Client: The target is the amino-acid N-acetyltransferase of Chitinimonas taiwanensis: MHIEPISDLRAAQQLLAAMDLPYADLATLPDLTLVGMHSAGELVAMAGIEGHAQIGLLRSLAVAPAYRQQGLASQLIAHLEQLARQQGRHTLYLLTTSAEAFFVRHGYQAIAREAAPPALRQTSQFSTLCPASARILSKPLT

The starting binder is a nanobody, numbered sequentially along its chain: DVQLQASGGGSVQAGGSLRLSCVASQNILSFLVMGWYRQVPGSQRERVALIMDYGTIYAGSVEGRFTISRDNAKNSIYLQMNNLKPEDSAVYYCRAADYRDYWGQGTQVTVSS

Backbone model:
């Protein structure tokens, strides 16, 4: 199963909506990279980078339940980190309520919300994940 | 504005069956996803069953026992719940999503041992 750019925004939105992840803002983002993995023509895993100049917000990481625990999320993250380097981004950020341990294993570190760049604090991802339980993680790419 | 009307809940003994219905106020083919969630007091809502263009998704705890379906002519989705267990007791909520999430009022399912 290989990773490729997502050309079908509706399929991406359906997977995100099914996984209870934000999907409505995808069409409005000026600098969005989405990649996915297909099985039998069906989108089964995806992730994206919302670009903000030389930083990126990792978002929209979703794996269909039947395909979990097969390392797909790890493959998507590694792929996006390489792509972000090629795009000239120095740091990736993300927000999570439930997957901190997973991202820490991939070299991400928790940061205070005040330490997040101002551009990211204005995003719908940042404002949508307002609960105190949401963690902000970062990873330098250089 | 989208309205979702859920019905079909009730009380049943363990091993029994119930069929939930959810009627939307508009054509359901326009939604990205529709489905059922459930909530026990003091807990977060959990995904039970979803239906979308490329298929269905079930929670592991209900797979093989619950079946989601839709009837486009009636703008409705259904949840057939078979072999019910006491742990299935909850308020069941219908969901539909396009650019927004829409929720029904919920219908109580109570399964006695």
């Amino acid at each position: 199963m290989h990773i490729e750019p997502i050309s079908d925004l509706r399929a991406a939105q359906q997977l995100l909506a099914a996984m209870d992840l934000p999907y409505a803002d995808l069409a409005t983002l000026p600098d969005l990279t989405l990649v996915g993995m297909h099985s039998a023509g069906e989108l089964v895993a995806m992730a994206g980078i919302e670009g903000h100049a030389q930083i990126g917000l990792l978002r929209s990481l979703a794996v269909a339940p039947a395909y979990r625990q097969q390392g797909l999320a790890s493959q998507l993250i590694a792929h996006l980190e390489q792509l972000a380097r090629q795009q000239g981004r120095h740091t990736l950020y993300l927000l999570t309520t439930s997957a901190e341990a997973f991202f820490v294993r991939h070299g991400y570190q928790a940061i205070a919300r005040e330490a997040a760049p101002p551009a990211l604090r204005q995003t719908s991802q940042f404002s949508t994940l307002c609960p105190a339980s949401a963690r902000i993680l970062s990873k330098p790419l250089t | 504005d989208v309205q979702l009307q859920a019905s079909g809940g009730g009380s049943v003994q363990a091993g029994g069956s119930l069929r939930l219905s959810c009627v939307a106020s508009q054509n359901i083919l326009s939604f990205l996803v529709m489905g059922w969630y459930r909530q026990v007091p003091g807990s977060q809502r959990e995904r039970v069953a979803l239906i979308m263009d490329y298929g269905t998704i079930y929670a592991g705890s209900v797979e093989g026992r619950f079946t989601i379906s839709r009837d486009n002519a009636k703008n409705s989705i259904y949840l057939q719940m078979n072999n019910l267990k006491p742990e299935d007791s909850a308020v069941y909520y219908c969901r539909a999503a396009d650019y927004r999430d829409y929720w029904g009022q919920g219908t109580q399912v109570t399964v006695s041992s």

Where does it sit?

Consultant: On the target's helix from Arg10 to Met19, with Asp20, Tyr23, Glu42 and Pro65 around it. Every structure and outcome here is a computed prediction, not a laboratory measurement. Each candidate adds substitutions to the template, the best binder so far.

Client: Take Y99D, in CDR3. Tyr99 grazes target Tyr23 and Ala24. What does this do to the complex's predicted strength?

Consultant: Nothing notable. Asp99 still grazes Tyr23, so the ring probably contributes little. The template stays.

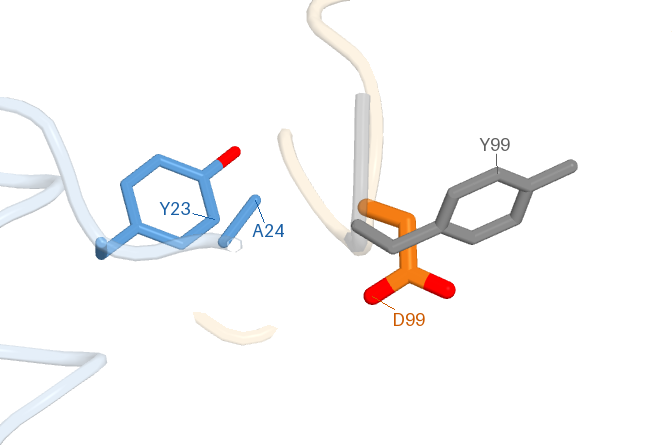
Y99D beside target Tyr23 and Ala24, with the old side chain gray, the new one orange and target residues blue. In every panel, a dashed line is a polar contact in that particular model; some don't hold up in repeat predictions, and the text doesn't count them.

Client: In F31Q/A97L, Phe31 brushes target Arg10 and Ala97 brushes target Tyr23. Does this candidate enhance predicted binding?

Consultant: No, it reduces it sharply. No reliable pose emerges, so contacts cannot explain the loss or assign blame.

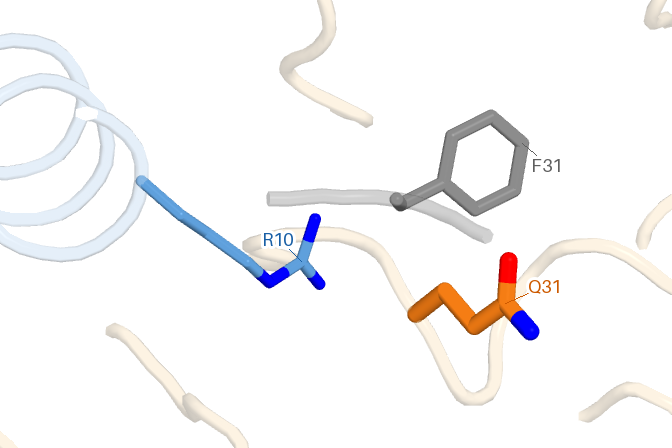
F31Q overlaid on the template's pose, near target Arg10.

Client: L50I/D53Y changes CDR2. Leu50 rests on target Ala18, while Asp53 forms a salt bridge with target Arg10 and a hydrogen bond with Gln14. Is modelled binding lower or higher?

Consultant: Essentially the same, so the template stands. Ile50 keeps the Ala18 contact, while Tyr53 only skims Gln14. New packing of binder Val33 against Gln14 may offset the lost bonds.

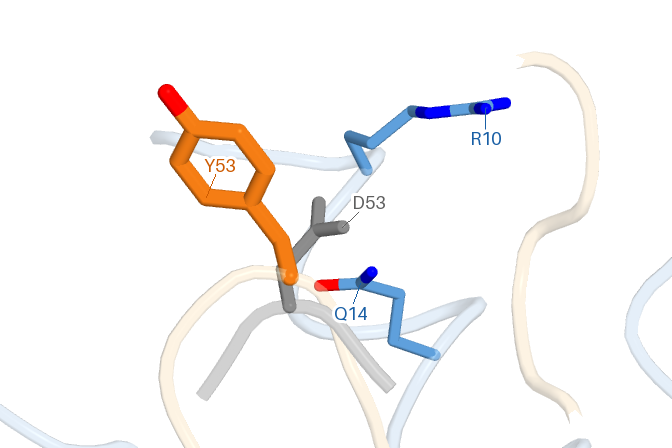
D53Y with target Arg10 and Gln14.

Client: Leu32, in CDR1, nestles against target Arg10, Gln13, Gln14 and Tyr23. Binder Asp98 has a backbone hydrogen bond with Tyr23. Is L32V/D98E tolerated?

Consultant: Yes, with predicted affinity unchanged, though it isn't adopted. Val32 stops packing against Gln13 and Tyr23, and Glu98 loses the bond. Binder Ala97 and Asp101 engage Tyr23 instead, perhaps compensating.

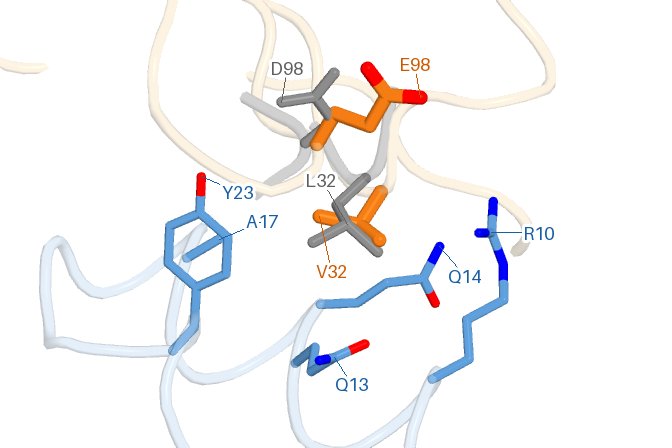
L32V/D98E with target Arg10, Gln13, Gln14 and Tyr23.

Client: L32Y/D53V replaces that same leucine and the aspartate paired with target Arg10. Suppose I claim it binds better than the template. Do you agree?

Consultant: I disagree; it is predicted to bind far worse, with no dependable pose. Tyrosine may crowd the helix while valine gives up the salt bridge, but neither substitution is tested alone.

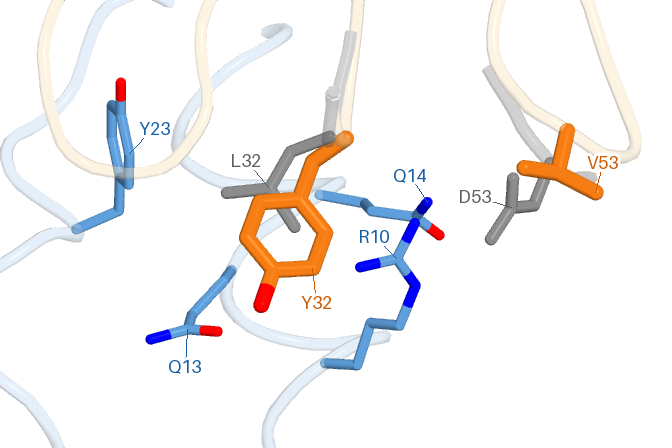
L32Y/D53V overlaid on the template's pose, near target Arg10, Gln13, Gln14 and Tyr23.

Client: In M52L/Y99E, Met52 lies against target Ala18, and Tyr99 skims target Tyr23 and Ala24. Does the pair weaken predicted binding?

Consultant: No, it strengthens it, and this becomes the template. Leu52 packs against target Gln14, while Glu99 stays peripheral. Branched leucine may fit the helix better, although either substitution could be responsible.

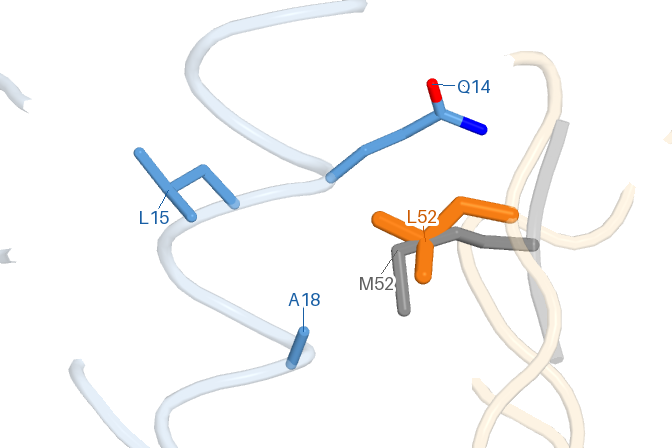
M52L with target Gln14, Leu15 and Ala18.

Client: Binder Leu32 still contacts target Arg10, Gln13, Gln14 and Tyr23. What does L32I do to the complex's computed strength?

Consultant: It weakens it. Ile32 keeps the backbone hydrogen bond to Gln14 but loses the Arg10 packing. That contact may matter, since valine retains it in the tolerated L32V/D98E.

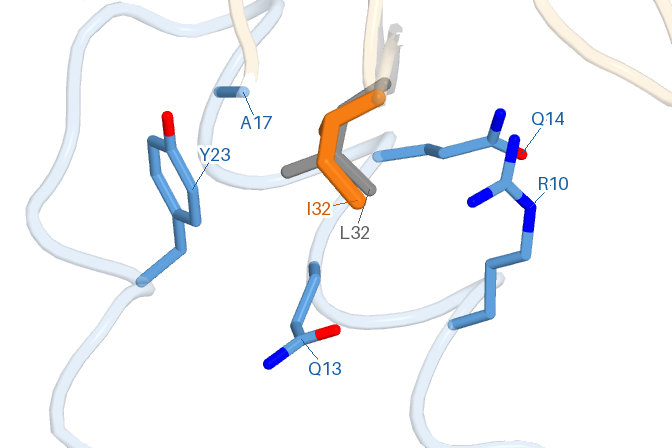
L32I with target Arg10, Gln13, Gln14 and Tyr23.

Client: In I57F/R100V, Ile57 leans on target Pro65, and Arg100 now only grazes target Tyr23. Does this enhance modelled binding?

Consultant: No, it reduces it. Phe57 trades Pro65 for target Ala18 and Ala64, while Val100 remains marginal. Leaving Pro65 is a plausible cost, but so is removing the arginine.

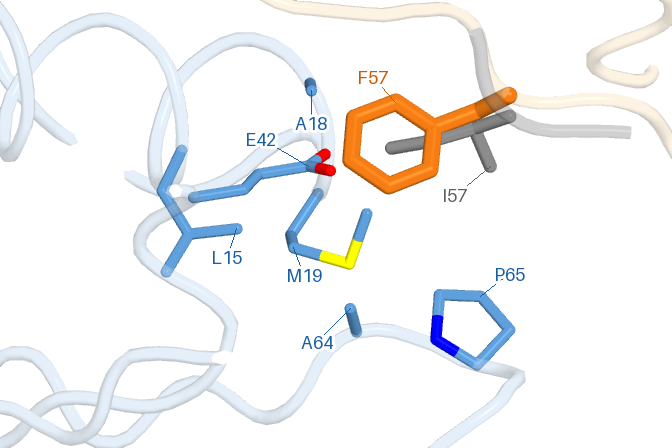
I57F with target Ala18, Met19, Ala64 and Pro65.

Client: In Y54A/A97I, Tyr54 packs against target Glu42, and Ala97 hardly reaches target Tyr23. Is predicted binding lower or higher?

Consultant: Higher, and both substitutions join the template. Ala54 merely brushes target Gly41 and Glu42, while Ile97 packs against Ala17 and Tyr23. Binder Tyr37 lets go of target Asp20, and binder Arg95 loses its hydrogen bond to Ala17. The added hydrophobic packing may outweigh those losses, though removing the tyrosine could also help.

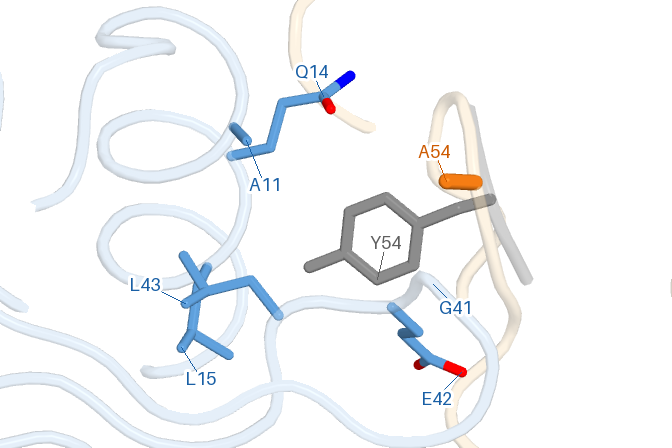
Y54A with target Gln14, Leu15, Gly41 and Glu42.

Client: In T56H/I97M, Thr56 skims target Glu42, and Ile97 has that Ala17 and Tyr23 packing. Is the pair tolerated?

Consultant: Yes, expected affinity is unchanged, and so is the template. His56 stays marginal and Met97 packs only against Ala17. A new backbone hydrogen bond between binder Asp53 and target Gln14 may make up the difference.

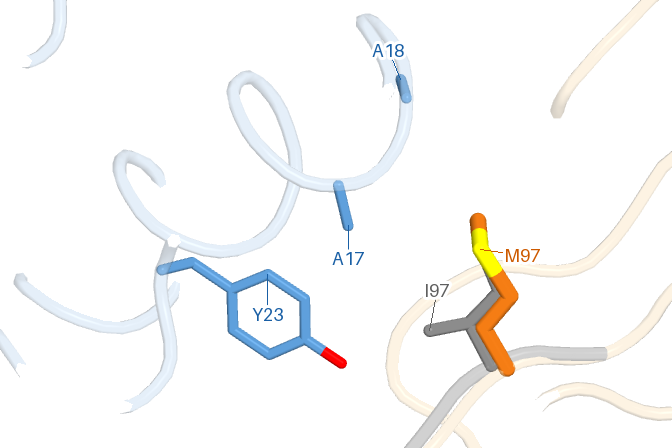
I97M with target Ala17, Ala18 and Tyr23.

Client: In L29F/E99R, Leu29 lightly touches target Arg10, as Glu99 does target Tyr23. Would you agree that this candidate binds better?

Consultant: No, it is predicted to be about equal, and isn't kept. Both new residues remain at the fringe, probably why even a charge reversal matters little.

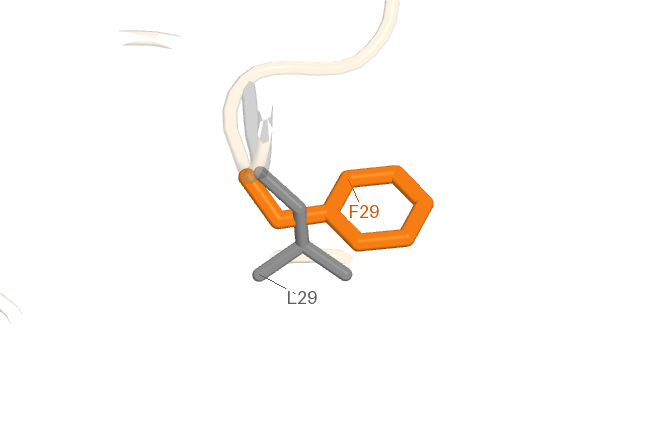
L29F, with no target residue close enough to draw.

Client: L29F/E99L changes those same lightly touching residues. Does it weaken predicted binding?

Consultant: No, binding looks unaffected, and the template stays. The contacts remain slight, suggesting that position 99 accepts hydrophobic and charged side chains alike.

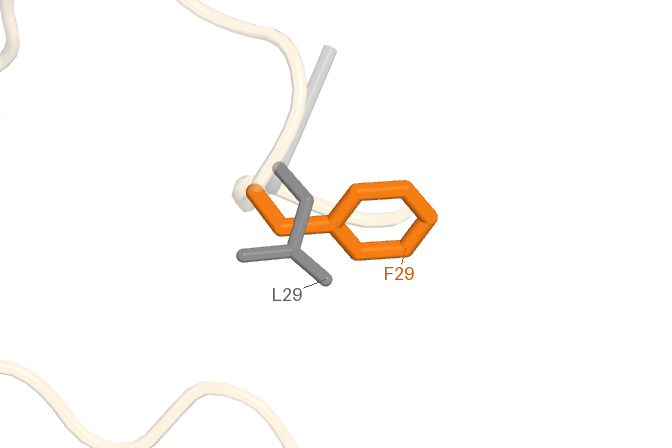
L29F in this candidate, with no target residue near enough to show.

Client: Binder Ala54 brushes target Gly41 and Glu42. What does A54K do to the modelled complex?

Consultant: It strengthens it, and Lys54 enters the template. Its own contacts stay slight. Binder Asp53 gains a backbone hydrogen bond to target Gln14, while binder Val33 and Ile97 lose some helix packing. Attraction to the acidic Glu42 is plausible, but no salt bridge appears, so the reason is uncertain.

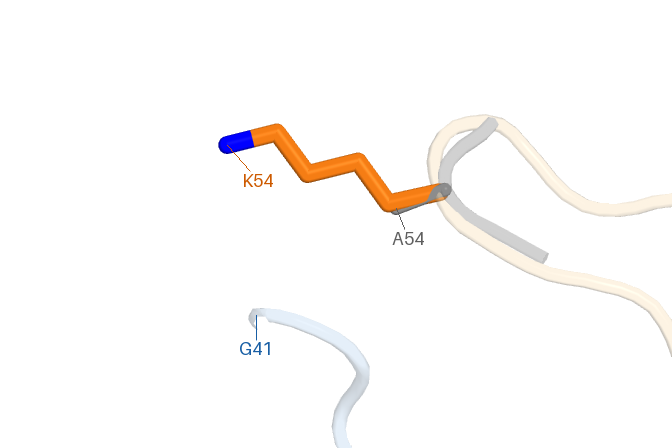
A54K with target Gly41.

Client: Binder Leu50 sits on target Ala18. Does L50W enhance predicted binding?

Consultant: No, it reduces it greatly. Trp50 still meets Ala18, so the contacts don't explain this. With isoleucine tolerated earlier, the large indole may simply be too bulky.

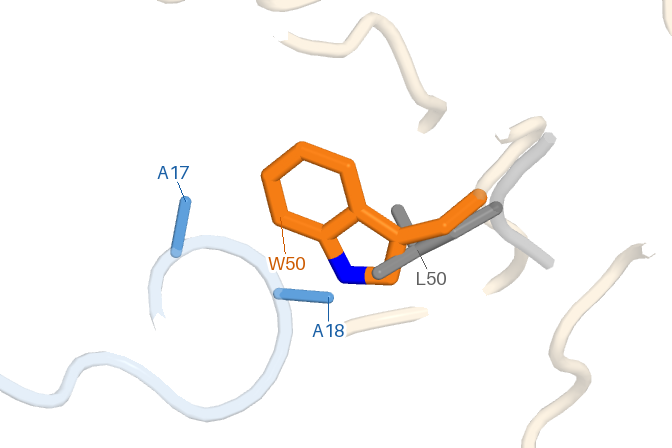
L50W with target Ala17 and Ala18.

Client: L29I/L50G changes the leucine grazing target Arg10 and the one on target Ala18. Is computed binding lower or higher?

Consultant: Lower. Ile29 stays marginal, and Gly50 makes no lasting contact. Binder Tyr37 regains its bond to target Asp20, but binder Val33 leaves target Gln14. Uncovering Ala18 is the likelier cost, though it isn't isolated.

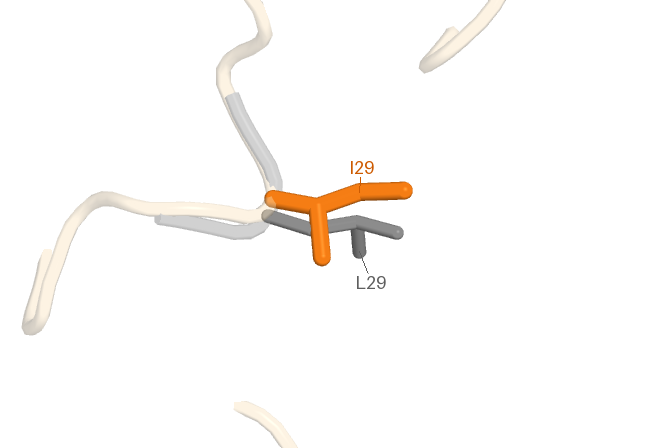
L29I, with no target residue close enough to draw.

Client: Binder Gly55 scarcely touches target Glu42. Is G55R tolerated?

Consultant: No, predicted affinity falls. Yet Arg55 packs against target Glu42 and Val44 and hydrogen-bonds to the Leu43 backbone. Meanwhile, binder Asp53 loses its backbone bond to target Gln14, and binder Ile57 leaves target Met19. The new contacts may come at the price of shifting CDR2.

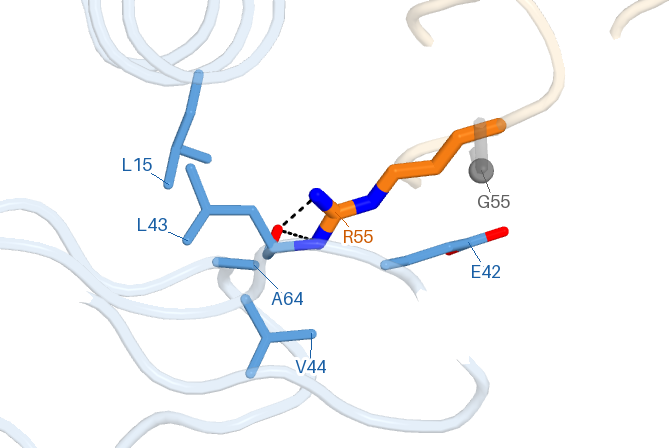
G55R with target Glu42, Leu43 and Val44.

Client: D53F/G55E replaces the aspartate bonded to target Arg10 and Gln14, and the glycine beside target Glu42. Say I call it a better binder. Do you agree?

Consultant: I disagree; predicted binding is far worse, with no trustworthy pose. Phenylalanine cannot make the aspartate's side-chain bonds, and glutamate may distort the loop or repel Glu42. Since L50I/D53Y is tolerated, losing the aspartate is probably not the whole explanation.

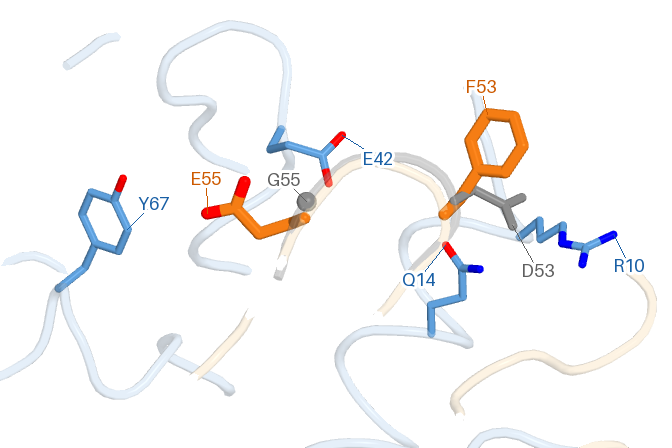
D53F/G55E with target Arg10, Gln14, Glu42 and Tyr67.

Client: In L52Y/I57S, Leu52 rests on target Gln14, and Ile57 on target Met19 and Pro65. Does this weaken predicted binding?

Consultant: Yes, severely. Tyr52 keeps Gln14 and adds a hydrogen bond to target Glu42, but Ser57 holds no stable contact. The salt bridge from binder Arg47 to target Asp20 also goes, as does binder Asp53's backbone bond. Lost hydrophobic packing, added bulk at 52, or both may unseat the binder.

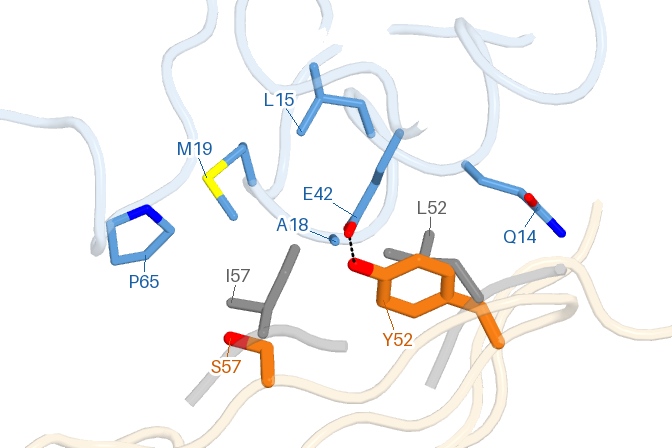
L52Y/I57S with target Gln14, Met19, Glu42 and Pro65.

Client: Which design comes out best?

Consultant: The one carrying M52L/Y54K/A97I/Y99E, predicted to bind far better than the start, with a confidently modelled interface: DVQLQASGGGSVQAGGSLRLSCVASQNILSFLVMGWYRQVPGSQRERVALILDKGTIYAGSVEGRFTISRDNAKNSIYLQMNNLKPEDSAVYYCRAIDERDYWGQGTQVTVSS

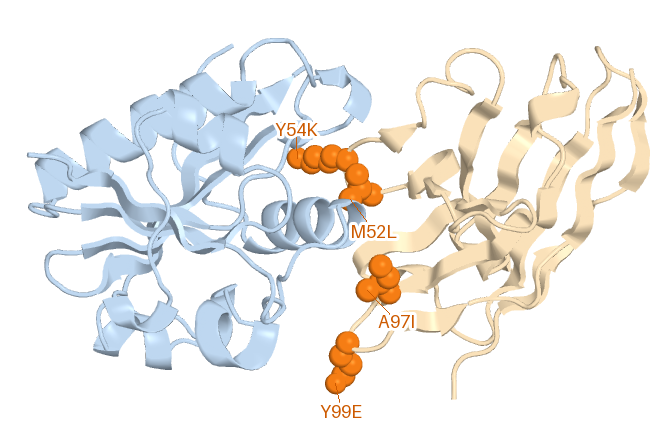
The whole complex, with the target pale blue, the binder pale orange and side chains that differ from the start as orange spheres.

Client: So what does this target want from a binder?

Consultant: The predictions favor medium-sized aliphatic side chains along its helix. Binder Leu32 covers target Arg10, Gln13, Gln14, Ala17 and Tyr23. Binder Val33 and Leu52 meet target Gln14, Leu50 meets target Ala18, and Ile57 spans target Met19 and Pro65.

Around that core they favor complementary charges: binder Asp53 facing target Arg10, though it is replaceable in one candidate, and binder Arg47 and Arg95, never varied here, facing target Asp20. Lysine beats alanine at binder position 54, isoleucine at 97 belongs to an improving pair, and 29 and 99 look permissive.

They argue against tryptophan at 50, isoleucine at 32 and replacing Gly55. Paired substitutions also cast doubt on tyrosine at 32 or 52, glycine at 50, phenylalanine or serine at 57, and F31Q/A97L. Extra contacts near target Glu42 appear not to pay when they loosen the modelled hold on the helix.